Mutating a helical minibinder against an archaeal HEPN domain protein

The target is a HEPN domain-containing protein from Archaea: MRRDRPDAAKAERSLQVSAAKLEQAERSYSHQLYDACLVLAYTSMFHAARPILFRDGIIEKSHVCLAEYLRQEYSKKGLISEGYVNSLDRMRTDRHEAIYGLETSVTGTLADHAINQCREFIGAVKKLISNERTLA

The starting binder is: PSERRRELRELAEAVQSAAEEMEAEAEEAMEEARRYGKGEDGDEEEGDDSTSLKKLLKKAKRKYKRLRAFFRNQRQRIRRLLRRLP

Computed backbone of the complex, before any changes:
């Protein structure tokens, strides 16, 4: 884990990227492109999580280490529900299986779930960043 | 129809962007592994760590190839949807 100065502008840009990726995940879903939908939904969640690091002045590129940082510094401290960090981890695994798994296609049910989890995650991050109280 | 064509073209761009992000991450990881194997002073050290690193790099290259194939397939699916538009 490395440190840099906090950067609110970079955090805002990352949220904008997240929103764009979620929109494209939803469009993928509407065209029954469920594999692409899952990948884009996770990409959206990843970019939504990074503003927390940018505000904390943390440099971390690893997907696994990002989730662990959120778990130790936010979830375990009661600042965000553990369910959101678990959702991030689960979707990372689902993306891995979609790309590297043989003979497996993402179902419409899984793709729809990914979109919903992504929306909820983004909402939780936005509340955390705005310094509003996070419900557990 | 022209709105749906624009949507599919934008979607293809989004898929390509996601592919480039993941490919860049994979390329960076492979390059870091290569630098680790050579050391900072240029001397190469022999040992099981060097052999294990070479096996990891070969595995990473195979995964990189699978990643590119996955995104190629997704882009092809979008192109087929575009061809079916009036």
């Amino acid at each position: 884990m490395r440190r840099d100065r906090p950067d609110a502008a970079k955090a805002e840009r990352s949220l904008q990227v997240s929103a764009a990726k979620l929109e494209q995940a939803e469009r993928s879903y509407s065209h029954q492109l469920y594999d692409a939908c899952l990948v884009l939904a996770y990409t959206s969640m990843f970019h939504a999580a990074r503003p927390i690091l940018f505000r904390d002045g943390i440099i971390e590129k690893s997907h696994v280490c990002l989730a662990e940082y959120l778990r130790q510094e936010y979830s375990k401290k009661g600042l965000i529900s553990e369910g959101y960090v678990n959702s991030l981890d689960r979707m990372r695994t689902d993306r891995h299986e979609a790309i590297y798994g043989l003979e497996t296609s993402v179902t419409g049910t899984l793709a729809d779930h990914a979109i919903n989890q992504c929306r909820e995650f983004i909402g939780a991050v936005k509340k955390l960043i705005s310094n509003e109280r996070t419900l557990a | 129809p022209s709105e749906r064509r624009r949507e599919l073209r934008e979607l293809a761009e989004a898929v390509q962007s996601a592919a480039e992000e993941m490919e860049a991450e994979a390329e960076e990881a492979m390059e870091e592994a290569r630098r680790y194997g050579k050391g900072e002073d240029g001397d190469e050290e022999e040992g099981d760590d060097s052999t294990s690193l070479k096996k990891l790099l070969k595995k990473a290259k195979r995964k990189y190839k699978r990643l590119r194939a996955f995104f190629r397939n997704q882009r092809q699916r979008i192109r087929r949807l575009l061809r079916r538009l009036p």

All structures are computed, and every change in binding reflects how a prediction rates the modelled interface, with nothing measured.

Trial 1 applies S17Q/F70Q to the starting design. The binder's S17, in helix 1, hydrogen bonds to target K21, while F70, in helix 2, rests against target D35, V39 and I99. Predicted affinity falls sharply. The variant cannot be placed reliably, so its contacts are unknown, but a polar amide is plausibly a poor substitute for a ring beside valine and isoleucine.

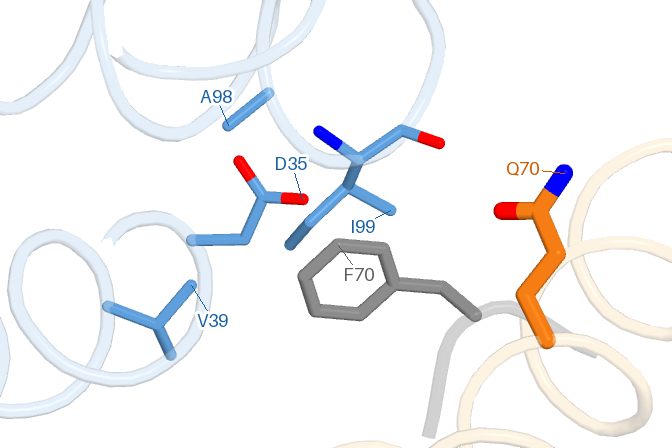
F70Q near target D35, V39, A98 and I99, with the old side chain gray, the new one orange and target residues blue. Only one of the repeated predictions is pictured each time, with dashes for its possible hydrogen bonds; only those that persist from model to model count as bonds in the text.

Trial 2 makes E7N/E10F early in helix 1, where E7 lies against target R27 and E10 grazes Q24 and R27. Predicted affinity is essentially unchanged, and the starting design remains the current lead. N7 keeps the R27 contact and F10 only brushes Q24, suggesting that neither acidic charge is essential.

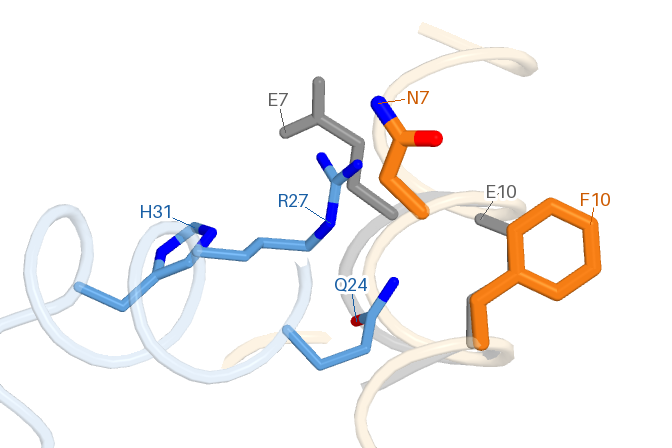
E7N/E10F beside target Q24, R27 and H31.

In trial 3, A14V/R66V alters an alanine that meets target Q24 and an arginine that lies along target Y100 and hydrogen bonds to its backbone. The pair is predicted to impair binding severely. V14 adds a contact with target L40, and V66 still touches Y100 but cannot form the side-chain hydrogen bond. The link from binder S17 to target K21 also disappears, so lost polar anchoring may outweigh the added packing.

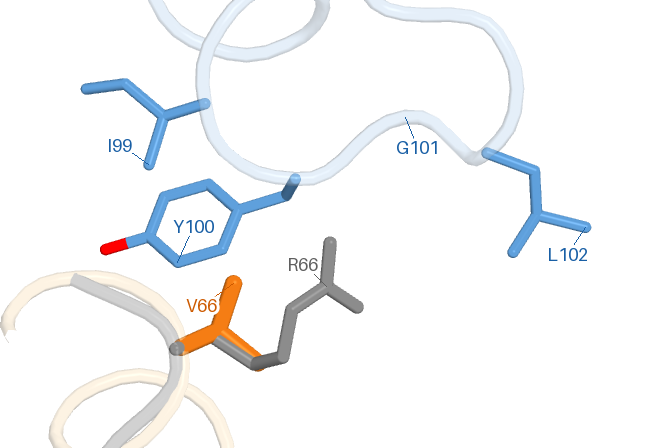
R66V with target I99, Y100, G101 and L102.

Trial 4 introduces K63Y/L81F in helix 2, where K63 contacts target Y100 and L81 sits against target H31 and L33. Predicted affinity falls steeply. The binder shifts, Y63 meets target R92, and F81 retains only L33, while binder M22 leaves target R95 and I99. One or both rings may be too bulky for the original arrangement.

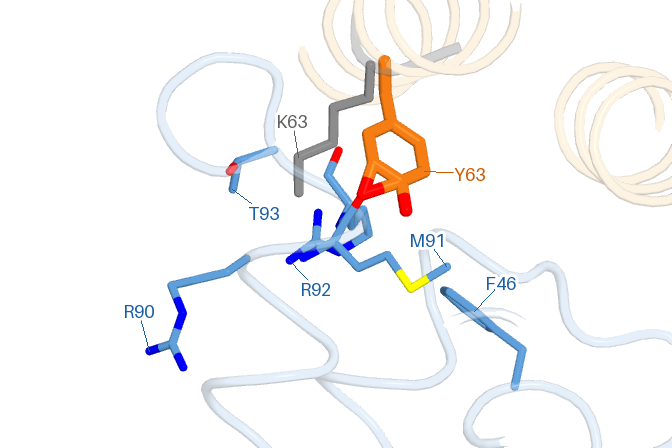
K63Y with target F46, R90, M91, R92 and T93.

Trial 5 combines S17E/A18M/F70M. It replaces the serine bonded to target K21, an alanine lightly touching K21 and L40, and the phenylalanine against D35, V39 and I99. A large fall in predicted affinity follows, with no dependable placement of the binder. Methionine is hydrophobic but may not reproduce the ring's flat surface, and the larger residues at 17 and 18 could also crowd the interface.

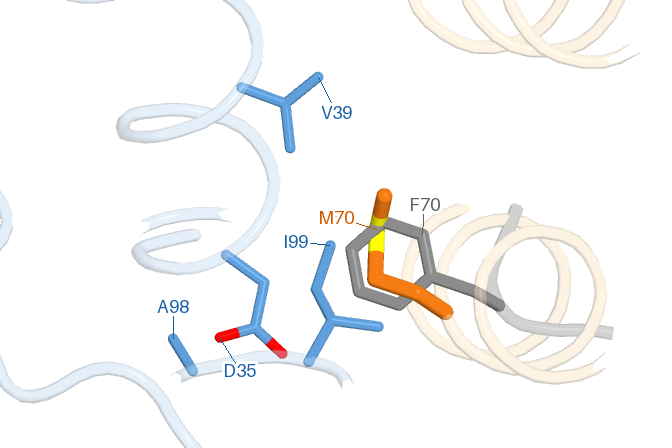
F70M among target D35, V39, A98 and I99.

Trial 6, S17A/L81I, changes the same serine and the leucine that contacts target H31 and L33. This is predicted to impair binding. A17 has no hydroxyl to offer K21, and I81, like F81 earlier, keeps L33 but loses H31. Either loss could account for the decline.

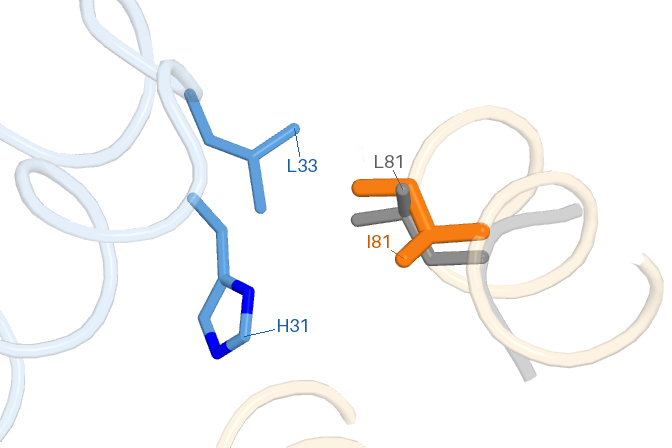
L81I next to target H31 and L33.

Trial 7 brings V15H/E21D/F70N. In the binder, V15 skims target A36 and L40, E21 hydrogen bonds to target H47, and F70 covers the patch around V39. Predicted affinity falls far below that of the current lead, and the model finds no trustworthy pose. Aspartate may be too short to reach H47, and the other mutations put polar groups against largely hydrophobic surface.

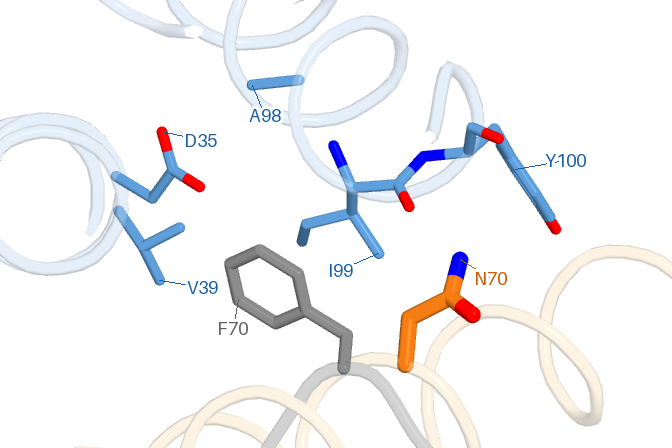
F70N with target D35, V39, A98, I99 and Y100.

Trial 8 tests E21Q/R66E/L81F, at binder positions that engage target H47, Y100, and H31 with L33, respectively. The combination is predicted to impair binding greatly, again leaving the pose uncertain. Glutamate cannot donate arginine's hydrogen bond to the Y100 backbone, although any of the mutations might be responsible.

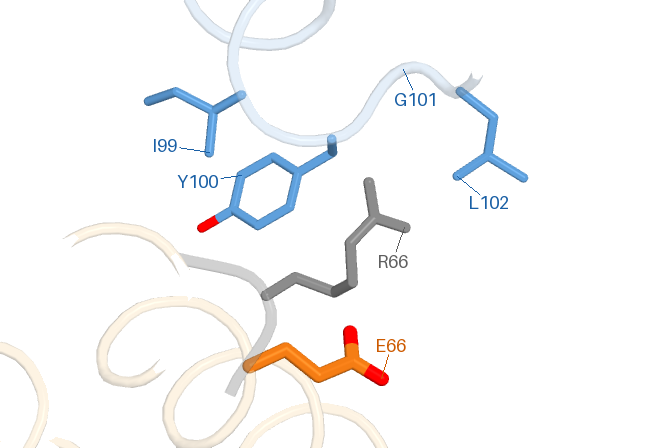
R66E beside target I99, Y100, G101 and L102.

Trial 9 makes A26I/E28N/L67A. In helix 1, A26 has no lasting target contact and E28 forms a salt bridge with target K61; in helix 2, L67 leans on target I99 and Y100. Predicted affinity rises, and this variant becomes the current lead. I26 grazes Y100, N28 only brushes K61, and A67 still contacts Y100. Binder M22 now reaches Y100, while E25 gains a salt bridge with target R95 and trades its hydrogen bond to target H63 for packing. The smaller residue at 67 may let the helices settle differently around Y100, but no variant isolates it.

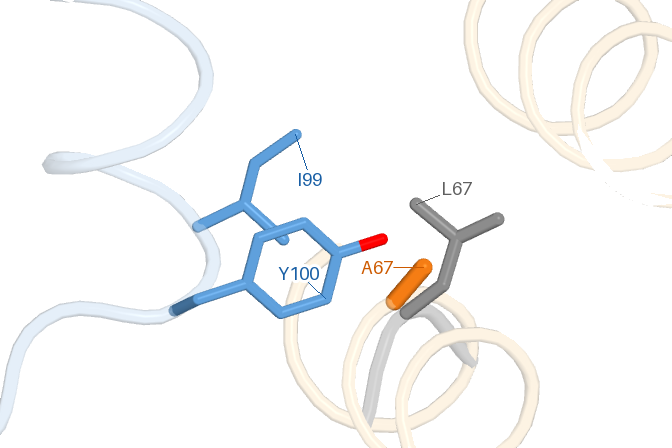
L67A against target I99 and Y100.

Trial 10 adds E7Q/E21Q/K63I to this design. Here binder E7 forms a salt bridge with target R27, binder E21 forms one with target K21 and hydrogen bonds to H47, and binder K63 contacts Y100, with a backbone hydrogen bond. Predicted affinity falls markedly. Q7 still touches R27, Q21 holds H47 and I63 meets Y100, but both salt bridges and the backbone bond are gone. Since E7N was tolerated in trial 2, positions 21 and 63 are the likelier causes.

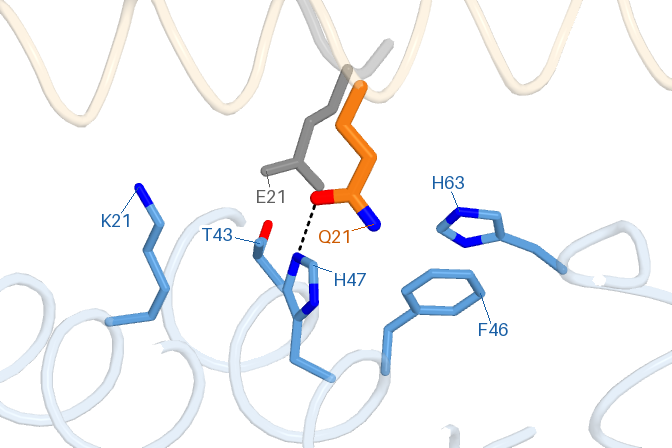
E21Q with target K21, T43, F46, H47 and H63.

In trial 11, M22V/A29D changes a helix 1 methionine lying against target R95 and Y100 and an alanine without a stable target contact. The pair is predicted to improve binding and is carried forward as the current lead. V22 contacts target I99, and D29 lightly touches S62. A compact hydrophobic residue may fit well beside I99, but the contacts explain the gain poorly: binder K63 loses its backbone bond to Y100, and binder E32 approaches the like-charged target E60.

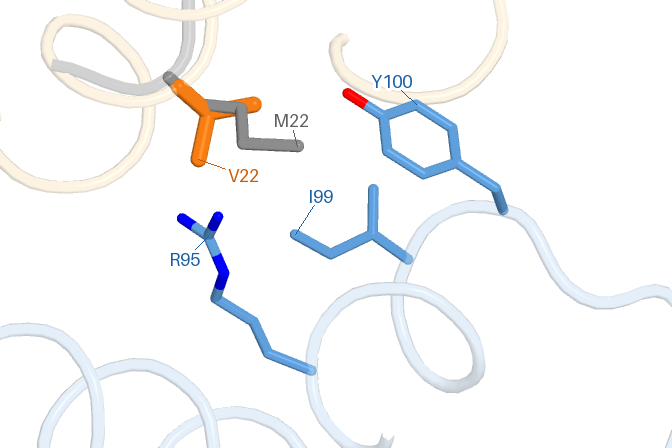
M22V near target R95, I99 and Y100.

Trial 12 applies E32R/R34V/G42R. Binder E32 is the residue near target E60, whereas R34 in helix 1 and G42 in the loop make no consistent target contact. Predicted affinity holds about level, and the mutations are not kept. R32 only skims target E60, S62 and C65, and the other two stay clear. The like-charge pairing probably costs little at this edge of the interface.

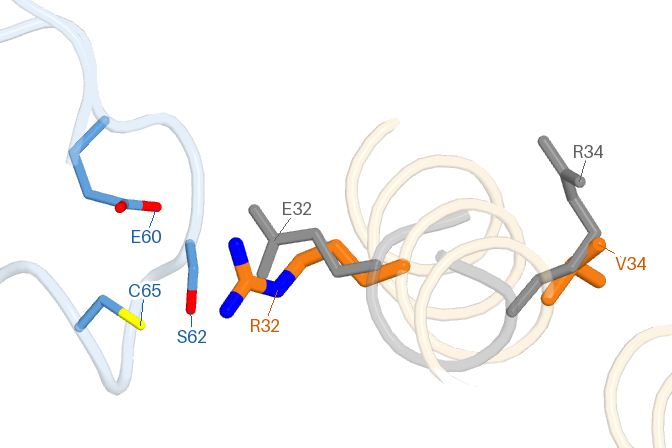
E32R/R34V, with target E60, S62 and C65.

Trial 13 is L8H/E21M/A67G. Binder L8 rests on target H31, E21 bonds to target K21 and H47, and A67 now only grazes I99 and Y100. These mutations are predicted to impair binding substantially. H8 largely withdraws from H31, M21 lies against target T43, F46 and H63, and G67 stays marginal, while binder V22 loses I99. Hydrophobic contact at 21 may not replace the polar bonds, and glycine could also loosen helix 2.

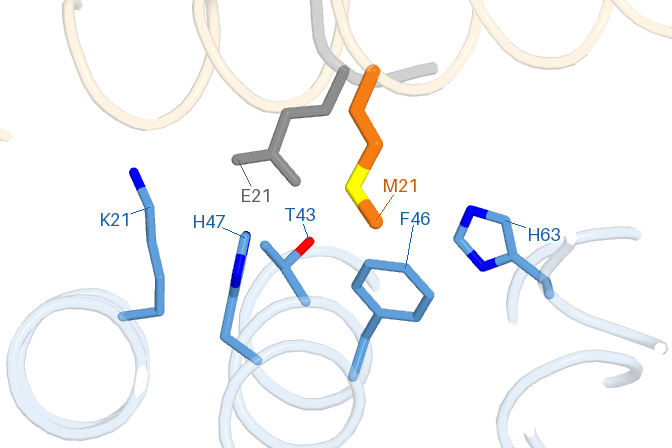
E21M among target K21, T43, F46, H47 and H63.

Trial 14, L8A/L11K/F71D, replaces binder residues that contact target H31, Q24 with S28, and V39 with I99, respectively. Predicted affinity falls a long way. The binder adopts a different pose, with A8 and D71 off the target and K11 just brushing H31. Removing hydrophobic surface from both helices probably leaves too little to hold the original orientation.

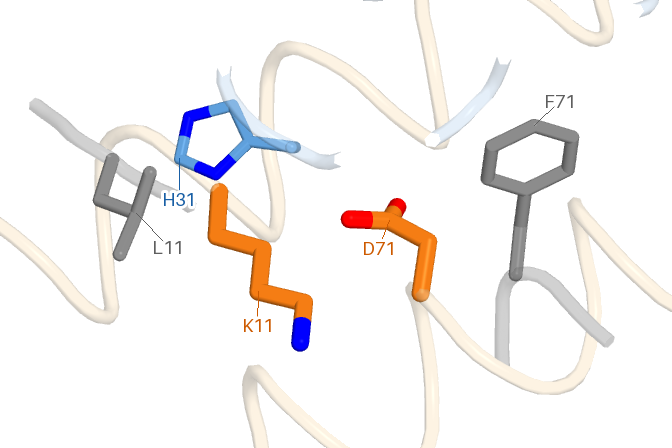
L11K/F71D, with target H31.

Trial 15 makes F70D/Q74S in helix 2. F70 now spans target D35, V39, A98 and I99, and Q74 lightly touches D35 and A36. The result is a steep fall in predicted affinity. D70 keeps only I99, S74 remains peripheral, and the binder shifts, breaking the bonds from its S17 to target K21 and its E21 to H47. Loss of the ring is the likely cause, perhaps worsened by placing an acid near D35.

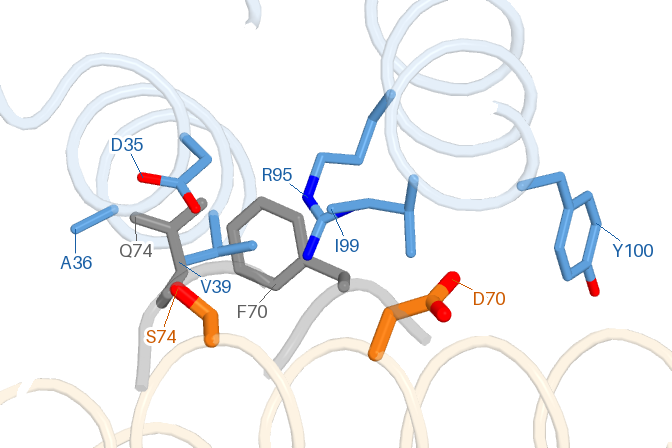
F70D/Q74S with target D35, A36, V39, R95, I99 and Y100.

Trial 16 combines L11Q/A67M/F70V, altering the leucine against target Q24 and S28, the alanine near I99 and Y100, and the same phenylalanine. Predicted affinity falls heavily. Q11 hydrogen bonds to S28 and touches R27 but leaves Q24, M67 meets I99, and V70 retains D35 and I99 without V39 or A98. Valine seems too small to cover the patch, though the other mutations may contribute.

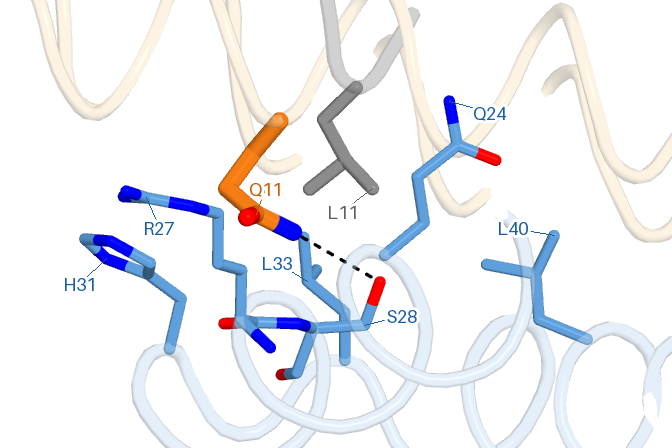
L11Q beside target Q24, R27, S28, H31, L33 and L40.

The best design by prediction comes from trial 11 and carries M22V/A26I/E28N/A29D/L67A: PSERRRELRELAEAVQSAAEEVEAEIENDMEEARRYGKGEDGDEEEGDDSTSLKKLLKKAKRKYKRARAFFRNQRQRIRRLLRRLP

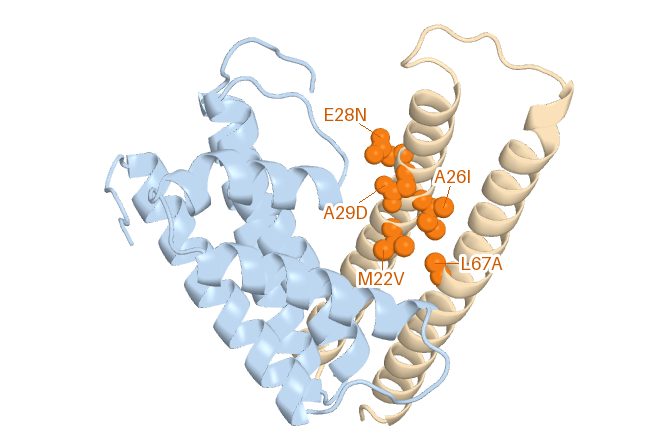
The final complex, with the target pale blue, the binder pale orange and side chains that differ from the start as orange spheres.

For this target, the predictions favor a binder with aromatic side chains at 70 and 71 over target V39 and I99. Every variant lacking F70 fares far worse, although each also carries other mutations. Leucines at binder 8, 11 and 81, together with I78, cover the target stretch from Q24 to L33. The favored polar anchors are binder S17 to target K21, a glutamate at binder 21 reaching target K21 and H47, and binder R66 to the Y100 backbone, supported by salt bridges from binder E25 to target R95 and binder R77 to target D35.

Near target I99 and Y100, the predictions favor the combination of compact V22 and A67 with K63 retained, and they tolerate changes at binder 7, 10, 32, 34 and 42. They argue against polar or charged replacements at the hydrophobic positions, shortening or neutralizing binder E21, and adding bulk that displaces the established contacts.